The target is a TIGR02647 family protein from Gammaproteobacteria, and the binder is an antibody Fv. All structures and binding effects here come from model predictions, so experiments might show something different.

Target sequence: MPYHDNVVDELNLLVKFNLRSMQEGIKVHHDAEISLVEAAERLHSKGMITQIDGGYLTDRGVETAEKAHALVAALEVKMY

Starting design: VH: QVQLVQSGAEVKKPGSSVKVSCKASGGTSNNYPIHWVRQAPGQGLEWMGGILPSNGVADYNQRFKGRVTITADESTSTAYMELSSLRSEDTAVYYCARSDYSPGQPIGLAYWGQGTLVTVSS VL: DIVMTQTPLSLSVTPGQPASISCRSSQSLLSILGFNYLHWYLQKPGQSPQLLIYFASNRFSGVPDRFSGSGSGTDFTLKISRVEAEDVGVYYCMQSRKLPYTFGQGTKLEIK

Computed backbone of the complex, before any changes:
Amino acid sequence: MPYHDNVVDELNLLVKFNLRSMQEGIKVHHDAEISLVEAAERLHSKGMITQIDGGYLTDRGVETAEKAHALVAALEVKMY
Amino acid sequence: QVQLVQSGAEVKKPGSSVKVSCKASGGTSNNYPIHWVRQAPGQGLEWMGGILPSNGVADYNQRFKGRVTITADESTSTAYMELSSLRSEDTAVYYCARSDYSPGQPIGLAYWGQGTLVTVSS
Amino acid sequence: DIVMTQTPLSLSVTPGQPASISCRSSQSLLSILGFNYLHWYLQKPGQSPQLLIYFASNRFSGVPDRFSGSGSGTDFTLKISRVEAEDVGVYYCMQSRKLPYTFGQGTKLEIK
Repeated sequence: MPYHDNVVDELNLLVKFNLRSMQEGIKVHHDAEISLVEAAERLHSKGMITQIDGGYLTDRGVETAEKAHALVAALEVKMY
Repeated sequence: QVQLVQSGAEVKKPGSSVKVSCKASGGTSNNYPIHWVRQAPGQGLEWMGGILPSNGVADYNQRFKGRVTITADESTSTAYMELSSLRSEDTAVYYCARSDYSPGQPIGLAYWGQGTLVTVSS
Repeated sequence: DIVMTQTPLSLSVTPGQPASISCRSSQSLLSILGFNYLHWYLQKPGQSPQLLIYFASNRFSGVPDRFSGSGSGTDFTLKISRVEAEDVGVYYCMQSRKLPYTFGQGTKLEIK
């Protein structure tokens, strides 16, 4: 199965980084939803984000987040 | 204030290895990737690889084909670059450089060490 | 790998006069998010490189406002409005759009 729940959670977290404004990193609070906390830990272990609970995207993270944004944009349909 | 201090110059024989250190001070340096760039005499700059010290994940320029190993010791805020199977063409100044983020995107190589001359000769 | 090409490779400028350096990439450095991953560095004689401009047009901390960057996609320009003696050195563009990072060949700036 190419889209395991863990991968989806990681993709969802990656696209939360506000790449358009470049304003700030993300902090995943320790009492946030457990799936989000664990997704942040996995992204950090994969070298995608700078801190275990968020921070900023690394170069690897930016490349991956851009691909995720592009896929969502290509598949997105108007919501009414 | 961010400072990167590198180990001293080295003279090596072909076939040996060299390990250059880069100690970062100022701020939370473990949260910032450390990169290695070399410059052969009279030539330009060549990126070798980088590491995120907080988790030890490294990326490498494939031109070095497994001869380079980049590591970090988070407790001492020190990154290391080891180049093995040295050849005369590896004679160069080796720089470490730290990334920064502004605003929230990596801006590449913001802060640089003083450089370490490695001379490979018989 | 993305190839970065600088022109000119050498230039000689009378103090107080402007200077302009071009950098061209083999692939677009503009991301879907609107950032140009192109940075400019100065290496003064005997020194380490120092960051001047990031994301094509943003001056790094402490860089004089006589330095400016422009361009997008594959064509970029660094301008110095009034060259001073302390501006002597080799200027490099670098792309961080894709690993491996790659640099231009360098442009040596000298004072006439």

Numbering is sequential along each chain. In the starting design, heavy CDR-H2 lies against target His44, Gly47 and Thr50 and forms a salt bridge with Arg60. Heavy CDR-H3 reaches across target Met22, Gln23, Thr50, Tyr56, Asp59 and Val62. The light chain meets target Leu19 and the helix running from Asp59 to Ala70, where light Arg97 pairs with target Glu66. Each candidate is compared with its parent, the best design so far.

## Candidate 1

Heavy Asn55→Leu + light Leu33→Arg + light Tyr101→Arg replaces residues that, respectively, hydrogen-bond to the target His44 backbone, touch Leu19 and hydrogen-bond to Asp59. The candidate is predicted to bind worse and is dropped. It cannot be placed reliably on the target, and no single mutation can be blamed.

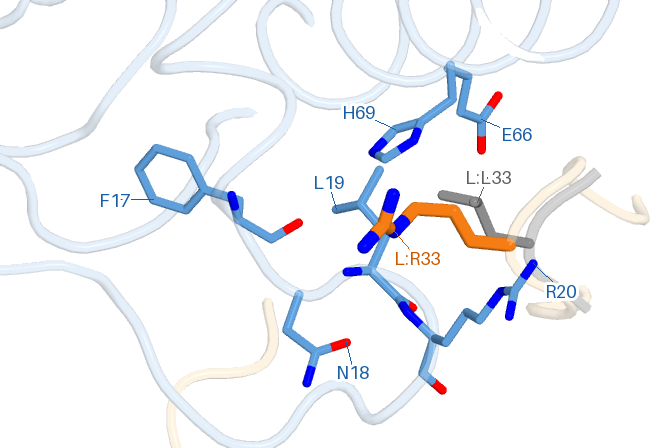
Light Leu33→Arg is overlaid on the parent's pose near target Asn18, Leu19 and His69, with the old side chain gray, the new one orange and target residues blue. Each close-up shows one of several predicted models, with close polar atoms joined by dashes; the text counts only contacts that most of the models share.

## Candidate 2

Heavy Asn31→Asp alters a CDR-H1 residue resting against target Gln51. Predicted binding is about the same, and the parent stays. Aspartate keeps the contact and adds a hydrogen bond to Gln51, which may only replace bonds otherwise made with water.

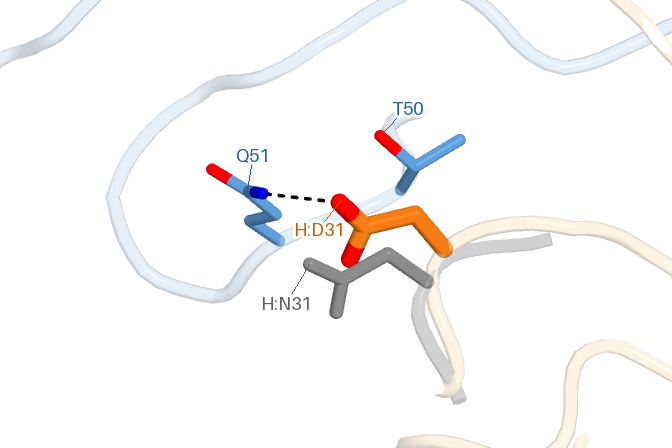
Heavy Asn31→Asp is shown with target Thr50 and Gln51.

## Candidate 3

Heavy His35→Lys changes a CDR-H1 residue that only grazes target Asp59. The mutation is predicted to boost binding, and this candidate becomes the parent. Lysine forms a salt bridge with that aspartate, so its reach and positive charge likely explain the gain. Nearby, heavy Tyr32 picks up target Thr50 and Tyr56, while heavy Tyr101 leaves Thr50.

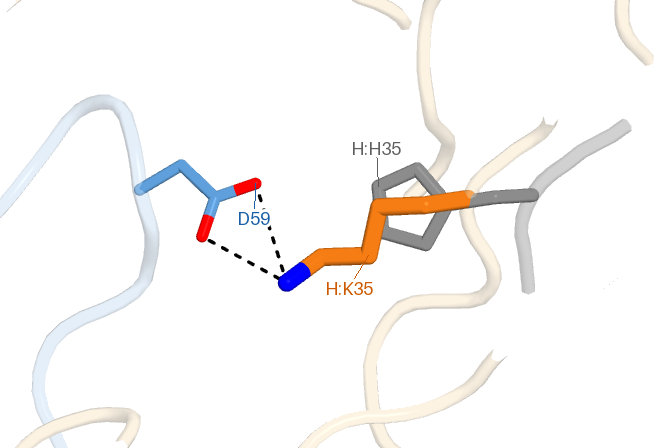
Heavy His35→Lys is shown with target Asp59.

## Candidate 4

The mutations are heavy Gln105→His + light Ile32→Val. The CDR-H3 glutamine skims target Asn18, Tyr56, Leu57 and Val62, and the CDR-L1 isoleucine lies against His69 and Ala73. Predicted binding holds level, so neither is kept. Histidine meets target Asn18 and Leu19, while valine touches His69 and Ala70 and bonds to Glu66 through its backbone, apparently an even exchange.

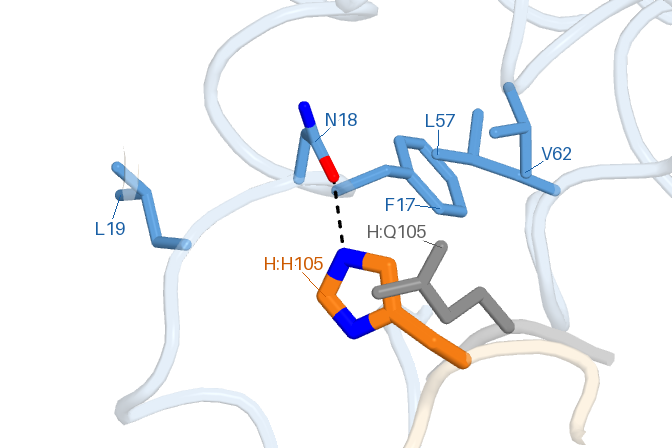
Heavy Gln105→His appears with target Asn18, Leu19, Leu57 and Val62.

## Candidate 5

Heavy Pro106→Phe enlarges a CDR-H3 residue sitting on target Val62. There is little predicted change, and proline stays. Phenylalanine merely brushes target Met22. Contacts gained elsewhere, including light Phe35 with target Leu19, may offset those lost by heavy Tyr32 and Pro33.

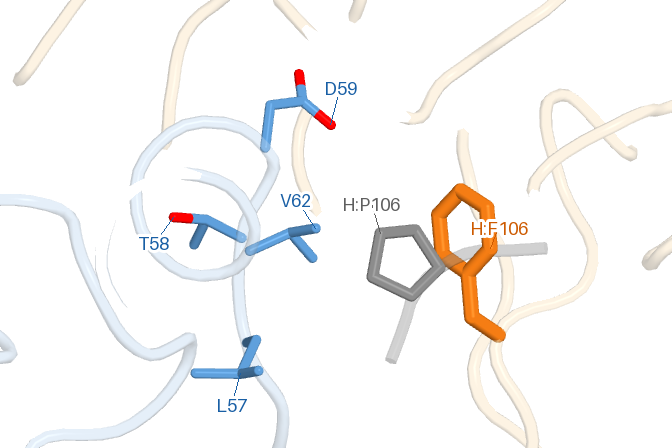
Heavy Pro106→Phe appears with target Leu57, Thr58, Asp59 and Val62.

## Candidate 6

Heavy Tyr101→Ile removes the CDR-H3 ring that lies against target Tyr56. This candidate is a far poorer predicted binder and is discarded. No dependable pose emerges, but a short, branched side chain plausibly cannot replace the broad contact between aromatic residues.

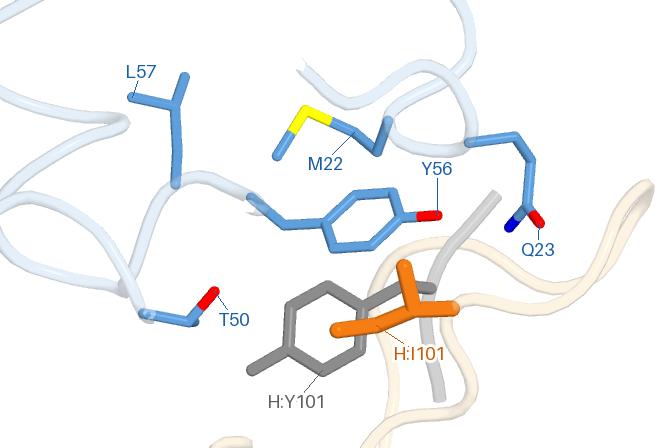
Heavy Tyr101→Ile is drawn with target Met22, Thr50 and Tyr56.

## Candidate 7

This candidate combines heavy Pro103→Arg + light Leu99→Phe + light Tyr101→Lys. The CDR-H3 proline touches target Met22. In CDR-L3, the leucine contacts target Asp59 and bonds through its backbone to Glu63, while the tyrosine hydrogen-bonds to Asp59. The result is a large predicted gain, and all three pass into the parent.

Arginine only skirts target Asn18, Gln23 and Glu24, phenylalanine covers Asp59 and Arg60, and lysine lies against Asp59. Added positive charge near acidic residues may help, though no mutation can be credited alone.

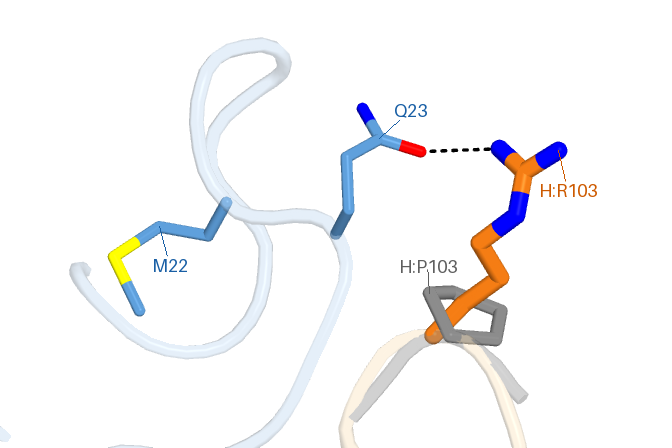
Heavy Pro103→Arg is drawn with target Met22 and Gln23.

## Candidate 8

Next comes heavy Arg103→Thr + heavy Gly104→His + light Ile32→Lys. The arginine has only glancing contacts, the glycine shares a backbone hydrogen bond with target Leu57, and the isoleucine touches Glu66 and His69. The candidate is predicted to bind far worse and is set aside.

Threonine engages target Leu19 through Ser21, histidine keeps the Leu57 bond while pressing against Phe17, Gly25 and Ile26, and lysine shifts to Ala70. Heavy Ala58, however, loses its backbone bond to target Arg60. Bulk at heavy 104 may disturb the fit, although the effects cannot be separated.

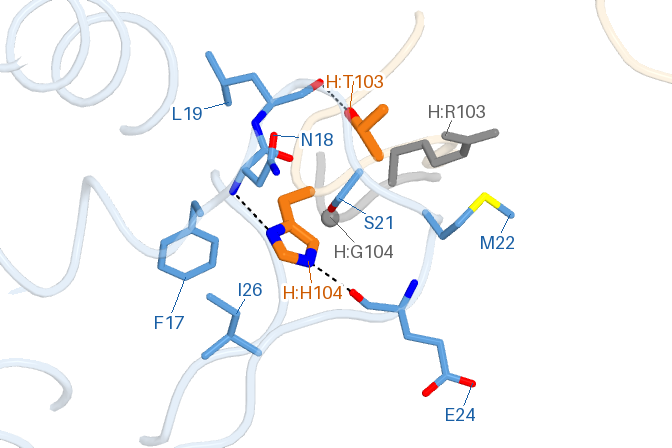
Heavy Arg103→Thr + heavy Gly104→His is shown with target Phe17, Leu19, Ser21 and Ile26.

## Candidate 9

In heavy Tyr32→Thr + light Ile32→Glu, the outgoing tyrosine touches target Tyr56, and the isoleucine touches Glu66 and His69. The pair is predicted to bind better and is carried forward. Threonine makes no lasting contact, while glutamate lies along target His69 and Ala70 with a backbone bond to Glu66. Light Ser31 and Leu33 also gain contacts, suggesting a better-seated CDR-L1, though either mutation could be responsible.

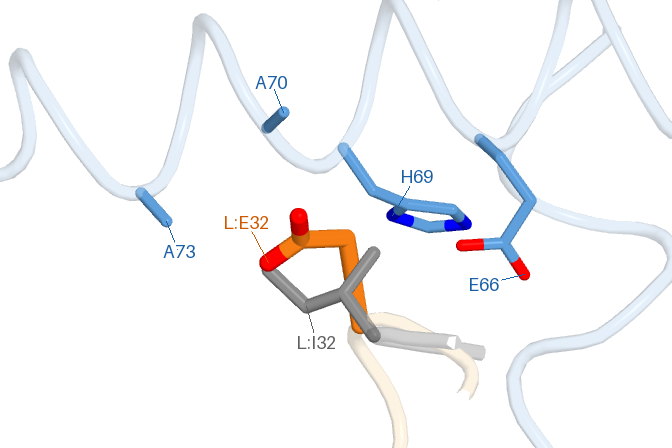
Light Ile32→Glu is shown with target Glu66, His69, Ala70 and Ala73.

## Candidate 10

Light Phe99→Leu restores the starting residue where phenylalanine covers target Asp59 and Arg60. This is a better predicted binder and becomes the parent. Leucine keeps both contacts and regains the backbone bond to target Glu63, while light Lys101 now forms a salt bridge with target Asp59. The smaller side chain probably lets CDR-L3 settle, which suggests that candidate 7 improved despite its phenylalanine.

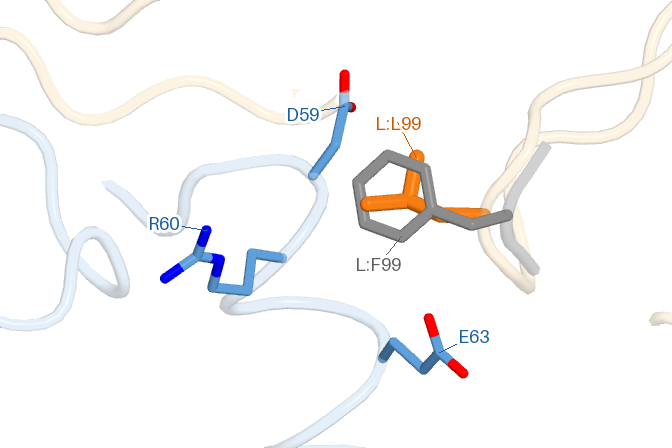
Light Phe99→Leu appears with target Asp59, Arg60 and Glu63.

## Candidate 11

Light Leu99→Asp puts an acid where leucine meets target Asp59, Arg60 and Glu63. A large predicted loss follows, so leucine stays. The packing and backbone bond disappear, and the carboxylate sits close to target Glu63. Charge repulsion likely compounds the loss of nonpolar surface.

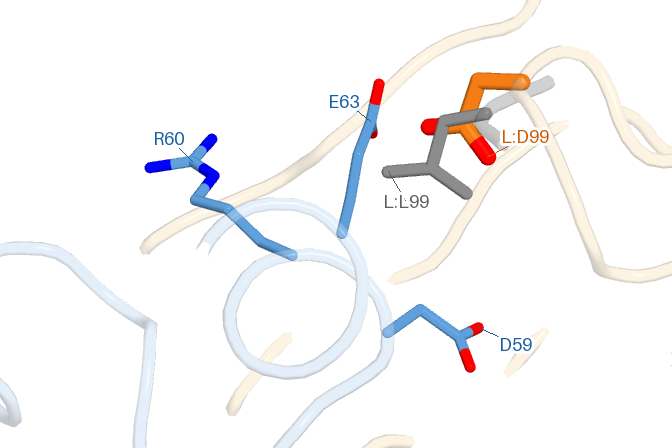
Light Leu99→Asp appears with target Asp59, Arg60 and Glu63.

## Candidate 12

Heavy Gly104→Ala + light Phe35→Thr changes the glycine bonded to target Leu57 and a CDR-L1 ring resting on Asn18. The pair is predicted to diminish binding and is not kept. Alanine preserves the backbone bond and touches target Phe17, but threonine has no stable partner. The missing ring, reduced loop flexibility or both could account for the loss.

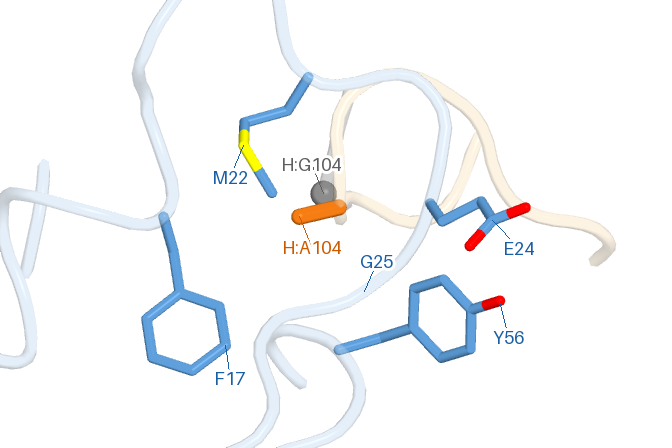
Heavy Gly104→Ala is drawn with target Phe17, Met22 and Tyr56.

## Candidate 13

Heavy Pro33→Glu replaces a CDR-H1 residue in faint contact with target Thr50 and Thr58. Predicted binding is essentially unchanged, and the parent stands. Glutamate leans on target Thr58 and hydrogen-bonds to the Asp59 backbone, but repulsion from that aspartate may cancel the benefit.

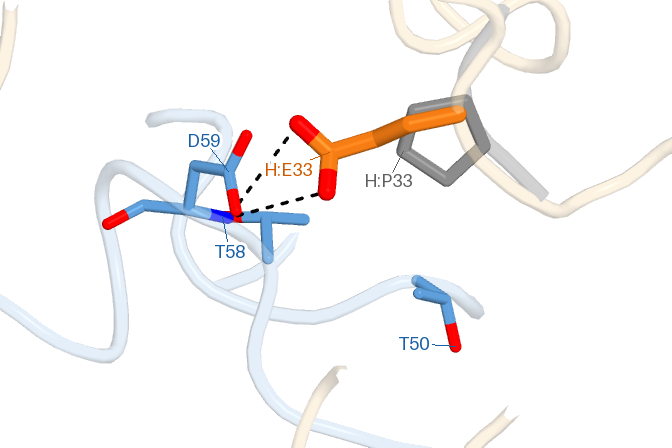
Heavy Pro33→Glu is drawn with target Thr50, Thr58 and Asp59.

## Candidate 14

Light Glu32→Met removes the charge from a residue lying along target His69, Ala70 and Ala73. The candidate is predicted to bind worse, so glutamate remains. Methionine retains His69 and Ala70, loses Ala73 and adds a backbone bond to Glu66. These contacts do not clearly explain the loss, though an acid may be preferred beside the histidine.

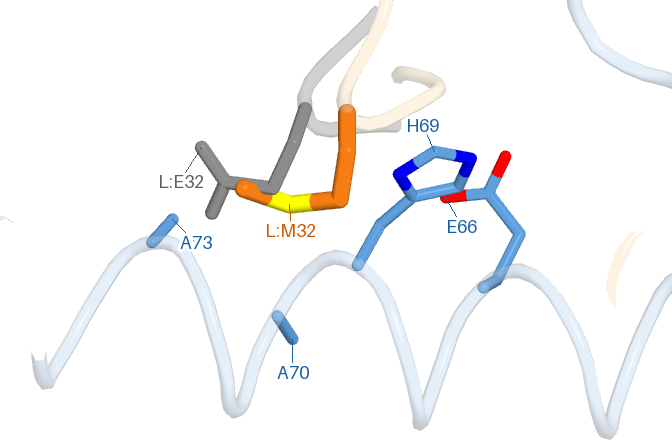
Light Glu32→Met is shown with target Glu66, His69, Ala70 and Ala73.

## Candidate 15

Light Ser96→Asp alters a CDR-L3 residue that hardly reaches target Val62. The predicted effect is neutral, and serine stays. The new acid approaches the like charge of target Asp59, and light Leu99 and Lys101 lose some packing. The contacts leave it unclear why this is tolerated.

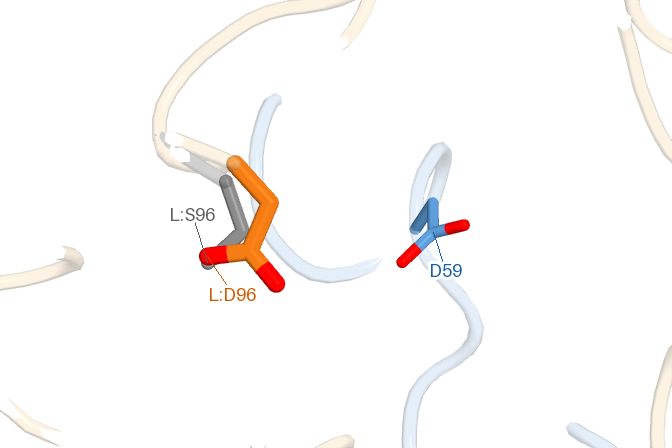
Light Ser96→Asp is shown with target Asp59.

## Candidate 16

Heavy Leu52→Ile reshapes a CDR-H2 side chain touching target Thr50. The candidate is predicted to bind about as well as the parent, which is retained. Isoleucine moves to target Gly47 and Thr58 while heavy Pro33 takes up Thr50, apparently an equivalent arrangement.

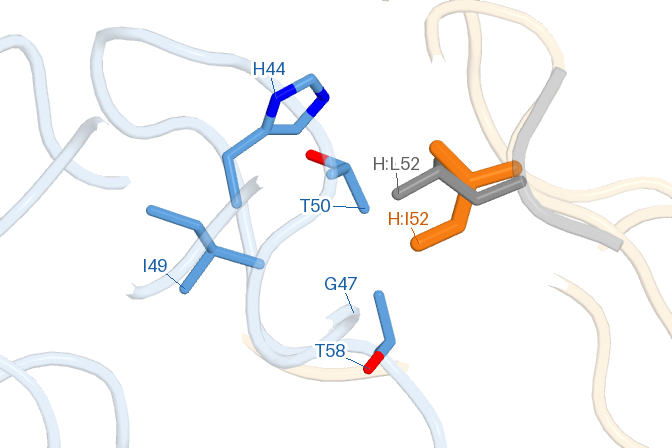
Heavy Leu52→Ile appears with target Gly47, Thr50 and Thr58.

## Candidate 17

Light Leu33→Asp + light Ser96→Met replaces a leucine nestled against target Asn18, Leu19 and His69, and the serine near Val62. The pair is predicted to diminish binding sharply and is dropped. Aspartate hydrogen-bonds to target Asn18 and, through its backbone, Arg20, but leaves Leu19 and His69. Methionine scarcely engages, and light Tyr37 loses target Glu66. Lost hydrophobic contact and crowding within the light chain are both plausible causes.

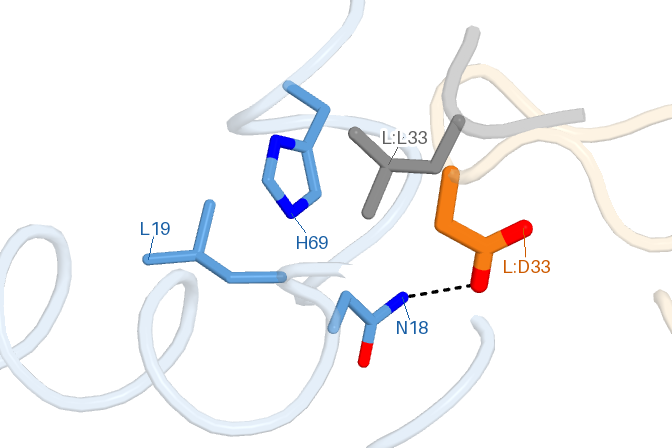
Light Leu33→Asp appears with target Asn18, Leu19 and His69.

## Candidate 18

The mutations are heavy Asn31→Asp + heavy Lys35→His + light Leu33→Phe. The asparagine grazes target Thr50 and Gln51, the lysine pairs with Asp59, and the leucine contacts Asn18, Leu19 and His69. The outcome is a predicted loss, and the parent stays.

Aspartate bonds to target Gln51, phenylalanine meets Leu19, Arg20 and His69, and histidine gives up the salt bridge. Candidates 2 and 3 point to the lost bridge as a likely cause, though phenylalanine may contribute.

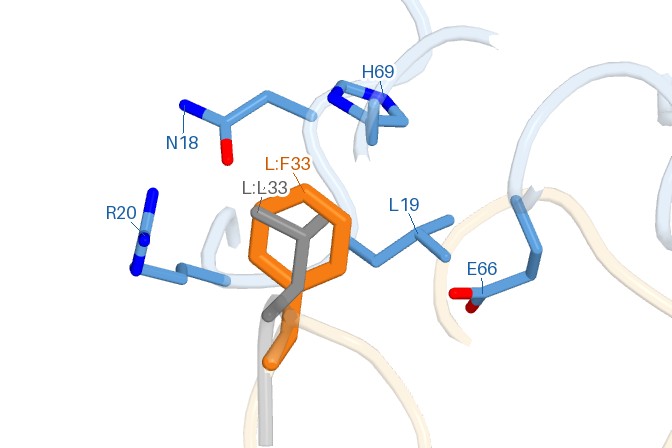
Light Leu33→Phe is drawn with target Asn18, Leu19, Arg20 and His69.

## Final design

Candidate 10 is the best overall and is predicted to bind far better than the start, with a confidently modelled interface. It carries heavy Tyr32→Thr + heavy His35→Lys + heavy Pro103→Arg + light Ile32→Glu + light Tyr101→Lys.

Final sequence: VH: QVQLVQSGAEVKKPGSSVKVSCKASGGTSNNTPIKWVRQAPGQGLEWMGGILPSNGVADYNQRFKGRVTITADESTSTAYMELSSLRSEDTAVYYCARSDYSRGQPIGLAYWGQGTLVTVSS VL: DIVMTQTPLSLSVTPGQPASISCRSSQSLLSELGFNYLHWYLQKPGQSPQLLIYFASNRFSGVPDRFSGSGSGTDFTLKISRVEAEDVGVYYCMQSRKLPKTFGQGTKLEIK

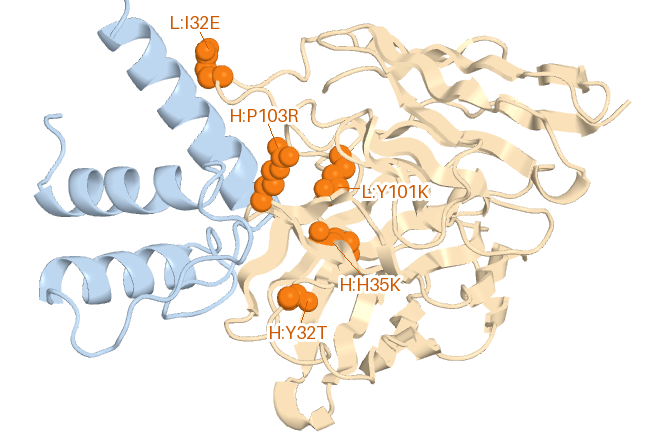
The final complex shows the target in pale blue and the binder in pale orange, with side chains that differ from the start as orange spheres.

## What the target wants

The predictions favor positive charge facing the target's acidic helix: heavy Lys35 and light Lys101 at target Asp59, and light Arg97 at target Glu66. They also favor an aromatic ring at heavy 101 against target Tyr56, leucine over phenylalanine or aspartate at light 99, and glutamate over methionine at light 32. Heavy CDR-H2 completes the interface with hydrogen bonds to target His44 and a salt bridge to Arg60. Glycine at heavy 104, leucine at light 33 and phenylalanine at light 35 look worth keeping, although that evidence comes from combined mutations.

The clearest things to avoid are an acid at light 99 beside target Glu63 and loss of the heavy Tyr101 ring. Extra contacts or hydrogen bonds alone do not reliably improve predicted binding.